# Designing a minibinder for XerC

The target is tyrosine recombinase XerC from Actinomycetota.

Target sequence: MPAPANAGRKYPAEPLTPDEAQALIDAITGRGPLAVRNRALVALMWRSGLRVSEALALRPADVDERQGTVRVREGKGRKDRVAVIDSRGLGYVRAWTEVRRGLGLNGRQPLFCSVGAGAQRQAGQPLDPSYVRRLLPKLGTAAGIDKRVHPHGLRHTMATEMVERGLPLHVIAGQLGHSSTATTDTYLAKLMPSDRIKAMRAAGWDLDEQP

Starting binder: VKLSKKDQEKLLLFAQILYLYEREDFIEETGSTDPQEYIDWLIKGWARFLSKFFGIEEGDMAELFRDALEEVLRDVRREARENGEDDDDRRRRR

Here is the predicted structure of the unmutated complex.
């Protein structure tokens, strides 16, 4: 197939299929802290739809494993929100949380932080979004994905899944977040549902039974 | 090409979602705040997906999506004027 006309340009990445998104995660091989962290990061972005900057700003307390929610704190021009995440994403986050504890990290460090190996000189330091933007294309190549692989693509994948499962688009808007300007907040307030979490659960962002 | 009324409503909601969600990334990646460059950027990124979703040829889909995005832009601008609020795209003084 010939390359798309926009190959190599700065345009939004084409959505991945769910199988492709899982293949990215599966391409992260190994059992060390770096691999466990990176699988959790990719899975969280996919299963919650967070932007890379939002995911990297999370603290451990922002993930409520019992409710299956992620508190997304303000970014520049963005409103705080609660995003839903399912057990598929939480499973990877839980595995990383266990490794994090073994590294001696606590709730003061970011949820996704350095592990203290290689170029990450000290554990517990914030990650740069550029690291993730470089990681995803490498995973795409390793997984044999013939598309531009970028964090935006994971959000697009979740958006597509939500539409295909019949969620109303205003529920999708609440899940994915929006730029928080006075103009956009006013406009969007007319569209927002009161019960987004229940709609997401009903559409298949399920939680497993809690132990 | 015509969409059903239900599909036109879905397309408008897609346009609303995408217009509001991608703006910061557009500015970061391009350095531009021009609404027409933003709309072009969104169409380039999403028209193929929407073509598959709605079952419409990609060129026709791009035109329909552009119309929806321009409607969103007009609505966002109208809301800003009615509420006396500034937007990055609409800063003016009398």
């Amino acid at each position: 197939m010939p390359a798309p006309a926009n190959a190599g340009r700065k345009y939004p990445a084409e959505p991945l299929t769910p199988d492709e998104a899982q293949a990215l995660i599966d391409a992260i091989t190994g059992r060390g802290p770096l691999a466990v962290r990176n699988r959790a990061l990719v899975a969280l972005m996919w299963r919650s739809g967070l932007r890379v900057s939002e995911a990297l700003a999370l603290r451990p307390a922002d993930v409520d494993e019992r409710q299956g929610t992620v508190r997304v704190r303000e970014g520049k021009g963005r409103k705080d929100r609660v995003a839903v995440i399912d057990s598929r994403g939480l499973g990877y986050v839980r595995a990383w949380t266990e490794v994090r504890r073994g590294l001696g990290l606590n709730g003061r460090q970011p949820l996704f932080c350095s592990v203290g190996a290689g170029a990450q000189r000290q554990a517990g330091q914030p990650l740069d979004p550029s690291y993730v933007r470089r990681l995803l294309p490498k995973l795409g190549t390793a997984a044999g994905i013939d598309k531009r692989v970028h964090p935006h693509g994971l959000r697009h994948t979740m958006a597509t899944e939500m539409v295909e499962r019949g969620l109303p688009l205003h529920v999708i808007a609440g899940q994915l977040g929006h730029s928080s300007t006075a103009t956009t907040d006013t406009y969007l307030a007319k569209l927002m549902p009161s019960d987004r979490i229940k709609a997401m659960r009903a559409a298949g962002w399920d939680l497993d039974e809690q132990p | 090409v015509k969409l059903s009324k239900k599909d036109q409503e879905k397309l408008l909601l897609f346009a609303q979602i995408l217009y509001l969600y991608e703006r910061e990334d557009f500015i970061e990646e391009t350095g531009s705040t021009d609404p027409q460059e933003y709309i072009d950027w969104l169409i380039k990124g999403w028209a193929r997906f929407l073509s598959k979703f709605f079952g419409i040829e990609e060129g026709d889909m791009a035109e329909l999506f552009r119309d929806a995005l321009e409607e969103v832009l007009r609505d966002v601008r109208r809301e800003a004027r009615e509420n006396g609020e500034d937007d990055d795209d609409r800063r003016r003084r009398r």

Nothing here was tested in a laboratory, so all structures and effects on binding are predictions.

## F14M/E85K

What happens with F14M in the binder's first helix and E85K in a loop?

Result: The pair is predicted to be neutral. F14 rests against target V163 and L169, which the flexible methionine only grazes. Position 85 goes from marginal contact to nothing steady. The starting design remains the baseline.

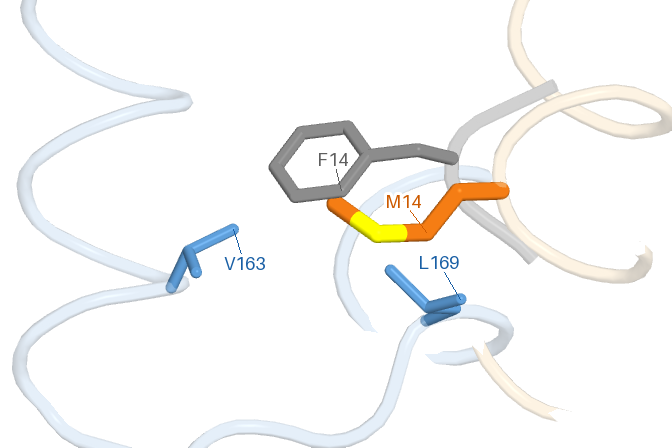
F14M beside target V163 and L169, with the old side chain gray, the new one orange and target residues blue. In every panel, a dashed line is a polar contact in that particular model; some don't hold up in repeat predictions, and the text doesn't count them.

## K10E/K44Y

How do K10E in helix 1 and K44Y in helix 2 affect binding?

Result: No real change is expected, and neither edit is kept. The binder adopts a different pose, with its E10 leaning on target L169. Its Y44 trades the lysine's contact with target Y11 for N6, P12 and a hydrogen bond to E14.

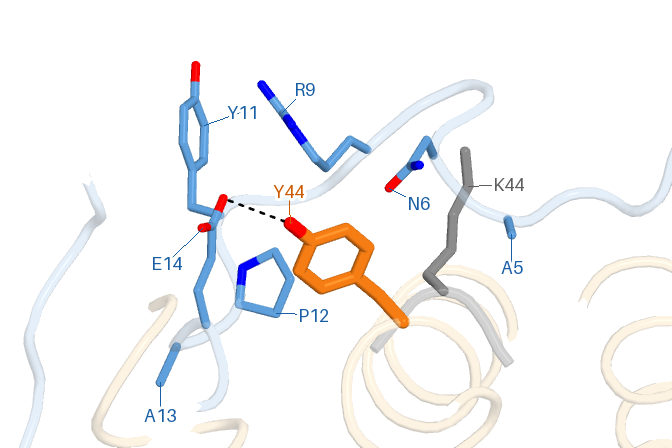
K44Y near target N6, Y11, P12 and E14.

## E24D/W46S

What follows from shortening two side chains with E24D/W46S?

Result: Predicted binding holds level, so the baseline stands. D24 preserves the salt bridge to target R78 and adds a hydrogen bond to S179. Serine gives up the tryptophan's contacts with target P12 and H156, but binder L18 now reaches H156, perhaps compensating.

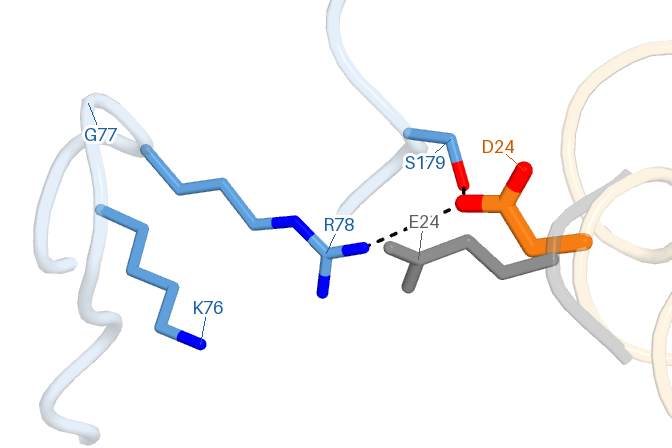
E24D with target R78 and S179.

## L20D/E24D

How does helix 1 respond to L20D/E24D?

Result: The variant is predicted to be neutral and is set aside. L20's nonpolar contacts with target T184, Y187 and L188 give way to an aspartate hydrogen bond with H178. In the shifted pose, D24 still pairs with target R78 and also bonds to S180.

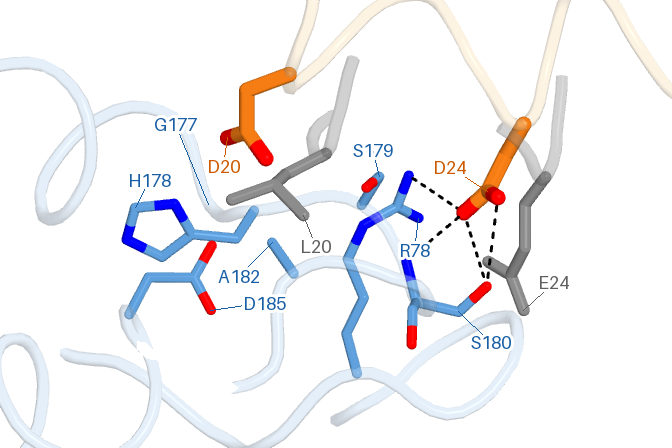
L20D/E24D near target R78, H178 and S180.

## Y21M/D25E

What does Y21M/D25E do in helix 1?

Result: It is predicted to boost binding greatly and becomes the baseline. Y21 lies against target A173, G177 and H178 and hydrogen-bonds to R51 and A173, whereas M21 settles against L176. E25 keeps the aspartate's hydrogen bond to target H152. A flexible, nonpolar side chain may fit this pocket more easily than a rigid ring, though the two edits share the credit.

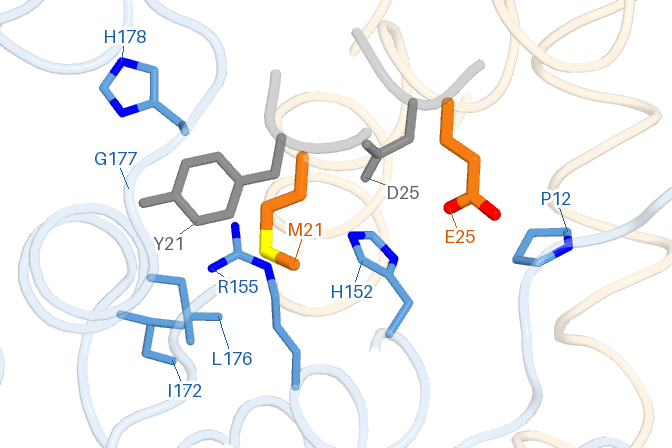
Y21M/D25E with target H152, L176 and H178.

## Q16D/I17Q

What comes of the neighboring edits Q16D/I17Q?

Result: The predicted effect is strongly negative, and both are dropped. In the baseline, Q16 touches target L169 and hydrogen-bonds to Y187, while I17 meets I172. The variant cannot be placed reliably on the target. Added charge and polarity beside this hydrophobic patch are a plausible cause.

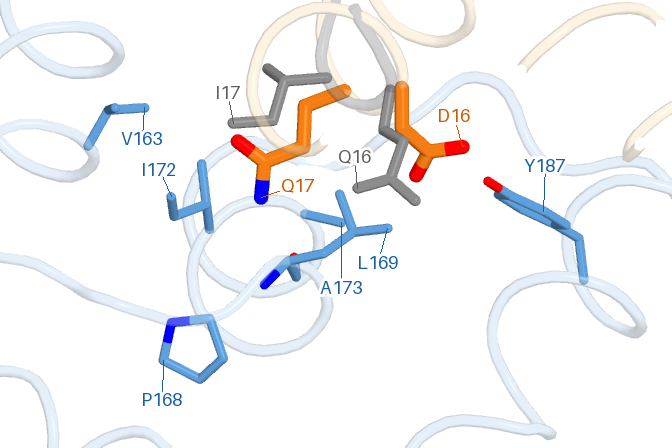
Q16D/I17Q laid onto the earlier pose, near target L169, I172 and Y187.

## M21Y/E25D/F49M

What if M21Y/E25D restores the original residues, alongside F49M in helix 2?

Result: This is expected to hurt considerably, so the baseline stays. In a different pose, Y21 leaves the methionine's site at target L176 for T181 and T184, and D25 forms a salt bridge with R51. M49 loses the phenylalanine's contact with target P15 but reaches A159 and V163. Undoing the earlier gain probably explains much of the drop.

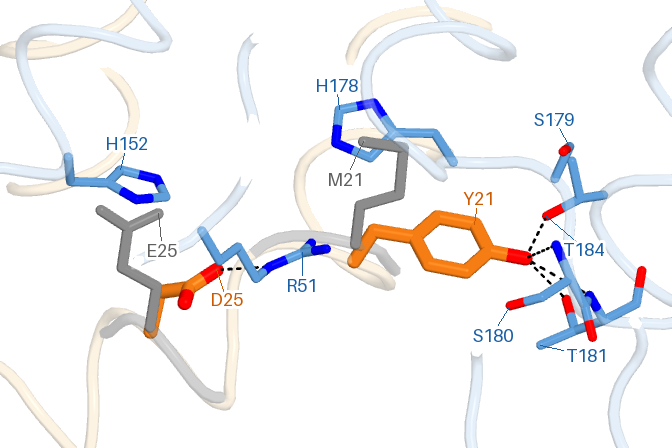
M21Y/E25D near target R51, H152, T181 and T184, with the old binder laid onto the new pose.

## L13A/E79R

How do L13A in helix 1 and E79R in helix 3 fare?

Result: Their predicted effect is negligible, and neither is retained. Alanine loses most of the leucine's contact with target V163 and L169, although binder I17 now covers L169. R79 stays against target Y187 without the glutamate's salt bridge to K190, suggesting that bridge is dispensable.

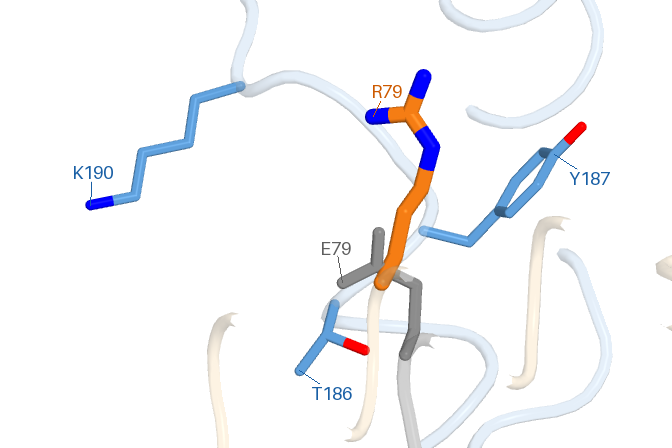
E79R beside target Y187 and K190.

## E22L/E29T

What is the effect of removing two acids with E22L/E29T?

Result: Binding is expected to stay much the same, as does the baseline. L22 replaces a hydrogen bond to target H156 with nonpolar contact against that residue and P12. T29 sits more closely against target K10 than the glutamate does.

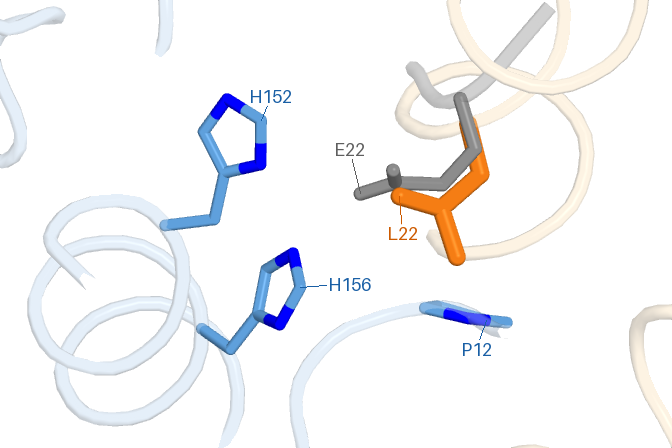
E22L with target P12 and H156.

## L20F/G45P

What happens when L20F is combined with G45P in helix 2?

Result: The pair is predicted to destabilize the complex and is discarded. L20 nestles among target L169, T184, Y187 and L188, while the larger F20 turns to H178. P45 meets target Y11 and P12 more fully than glycine, but binder W46 loses P12. Either a poorly fitting ring or helix strain from proline could be responsible.

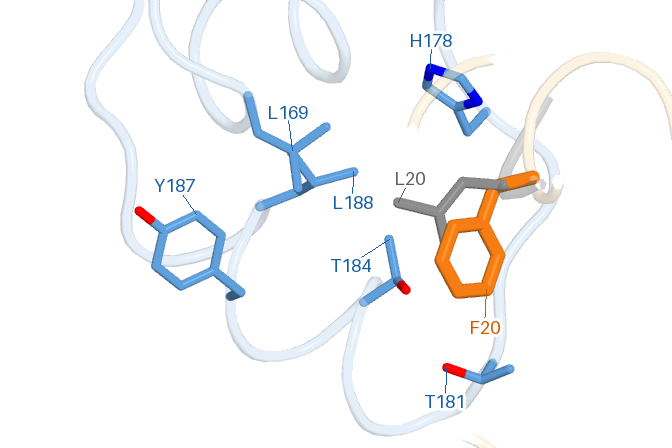
L20F among target L169, H178, T184, Y187 and L188.

## E22G/E79A/R90D

How does E22G/E79A/R90D, spanning helices 1, 3 and 4, compare?

Result: It is predicted to be beneficial and becomes the baseline. G22 gives up the hydrogen bond to target H156. A79 loses the salt bridge to target K190 but lies against T186 and Y187, and position 90 has no lasting contact before or after. Binder I17 gains target L169 and binder M21 gains A159, so smaller side chains may allow closer seating, though no edit is isolated.

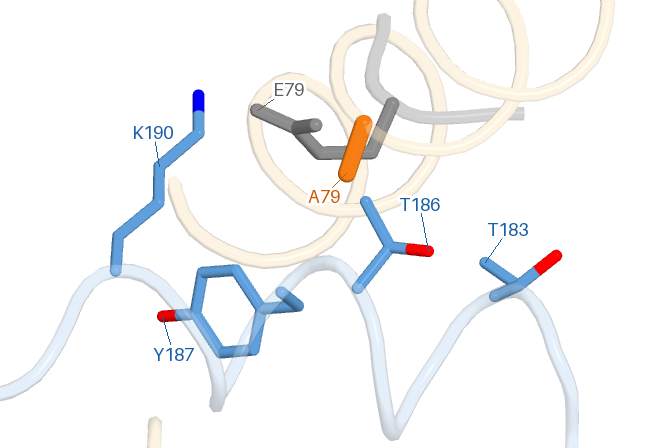
E79A near target T186, Y187 and K190.

## K44L/E85L/D87P

What does K44L do together with the loop edits E85L/D87P?

Result: The variant is predicted to be neutral, leaving the baseline in place. L44 touches target Y11 as the lysine does. The loop, previously unengaged at these positions, brings L85 against target A182 and T186, while P87 skims T183.

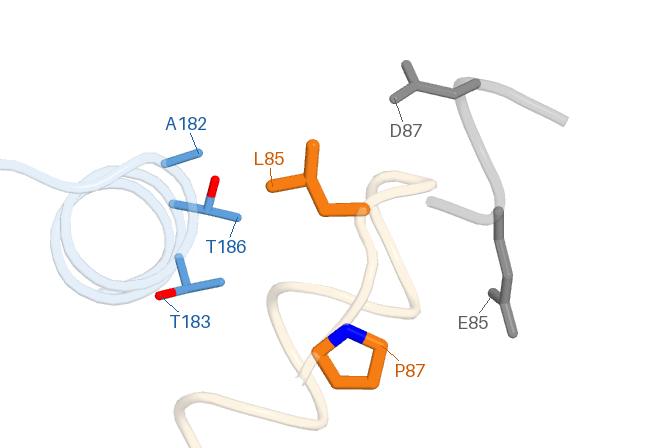
E85L/D87P near target A182, T183 and T186, with the old binder laid onto the new pose.

## F14R/R48K

What follows from F14R in helix 1 and R48K in helix 2?

Result: These edits are predicted to diminish binding sharply and are dropped. R14 keeps the phenylalanine's contacts with target T160 and V163 and hydrogen-bonds to T160, but brings charge to a largely nonpolar spot, which may be costly. K48 loses the arginine's salt bridge to target E14.

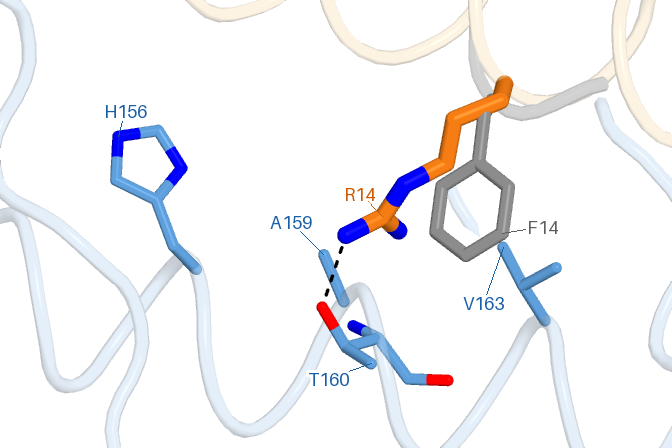
F14R beside target T160 and V163.

## E25N/W41I/A80G

How does E25N/W41I/A80G, with an edit in each of the first three helices, fare?

Result: A large negative effect is predicted, so the baseline holds. N25 retains little of the glutamate's contact with target H152. I41 still meets target Y11 and P12, but lacks the ring NH that lets tryptophan bond to the K10 backbone. G80, like alanine, only brushes target T183, though glycine may loosen the helix.

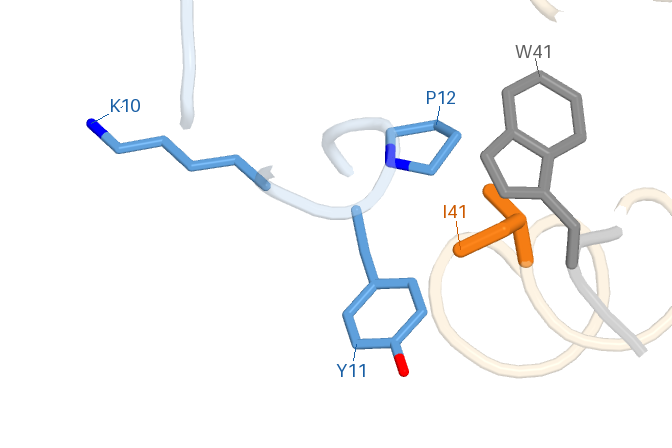
W41I with target K10, Y11 and P12.

## L20Y/E25P/R48W

What comes of introducing rings with L20Y/E25P/R48W?

Result: The variant is predicted to be severely deleterious and is not kept. Y20 abandons target T184, Y187 and L188 for H178, much as phenylalanine does. P25 moves from target H152 to Y11 and may distort helix 1. W48 makes only glancing contact in place of the salt bridge to target E14.

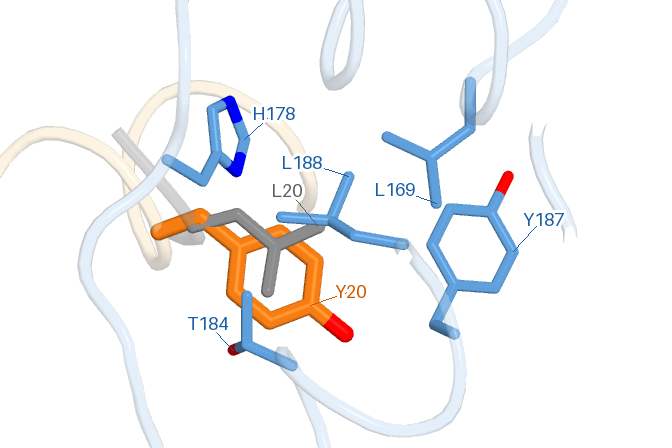
L20Y near target H178, T184, Y187 and L188.

## K44L/E85L

What do K44L/E85L do when D87 is left alone?

Result: Again no appreciable change is predicted, and the baseline stays. L44 preserves the contact with target Y11, and L85 adds one with A182. The proline at binder position 87 therefore seems to matter little.

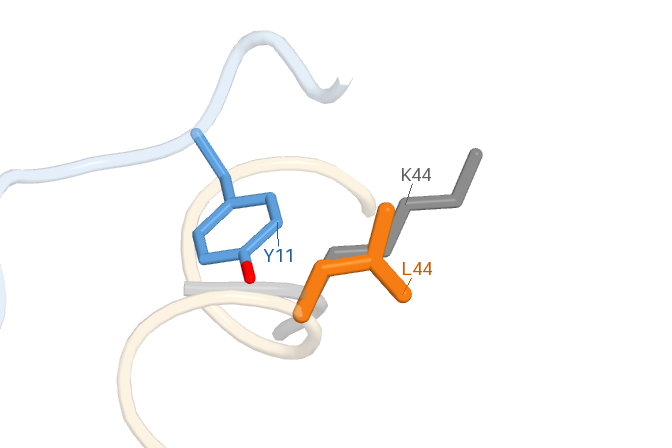
K44L beside target Y11.

## I17V/R48N

How does I17V/R48N affect the complex?

Result: It is predicted to stabilize the complex and is carried forward. V17 keeps target I172 and exchanges L169 for V163, while binder K10 gains a hydrogen bond to the target E164 backbone. N48 has no steady contact, so the salt bridge to target E14 appears unnecessary. The smaller valine may fit more snugly, but the edits are not separated.

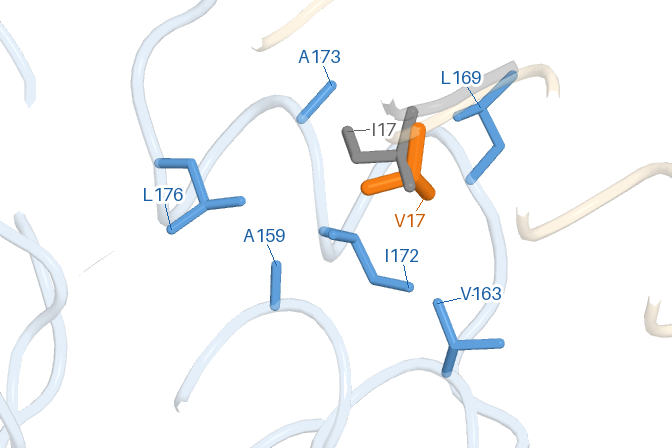
I17V among target V163, L169 and I172.

## The final design

The best design combines I17V/Y21M/E22G/D25E/R48N/E79A/R90D. It is predicted to bind far better than the start, with a confidently modelled interface.

Final binder: VKLSKKDQEKLLLFAQVLYLMGREEFIEETGSTDPQEYIDWLIKGWANFLSKFFGIEEGDMAELFRDALEEVLRDVRRAARENGEDDDDDRRRR

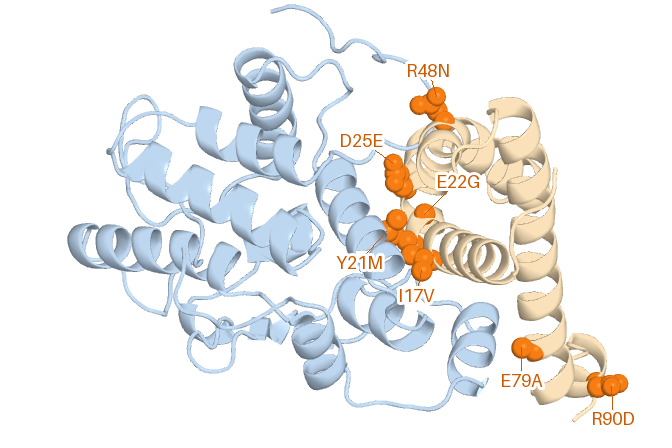
The final complex, with the target pale blue, the binder pale orange and side chains that differ from the start as orange spheres.

## What this target wants

The predictions favor a nonpolar face on binder helix 1. L13, F14, V17 and L20 cover target V163, L169, I172 and L188, while a flexible M21 meets H156 and A159. Polar side chains suit the edges: binder Q16 bonds to target Y187, E24 to R51, and E25 to H152 and H156.

In helix 2, the aromatic W41, W46 and F49 cover target K10 to P12, P15 and T160, although W46 appears replaceable. In helix 3, compact V76 and A79 lie along target T183, T186 and Y187. Salt bridges from binder positions 48 and 79 look optional, and extra contacts from 44 and 85 bring no predicted gain.

The predictions disfavor variants with charge at binder position 14, aspartate at 16 with glutamine at 17, aromatic rings at 20, shorter side chains at 25, or proline within these helices. Each warning comes from combined edits, so the blame on any single residue remains an inference.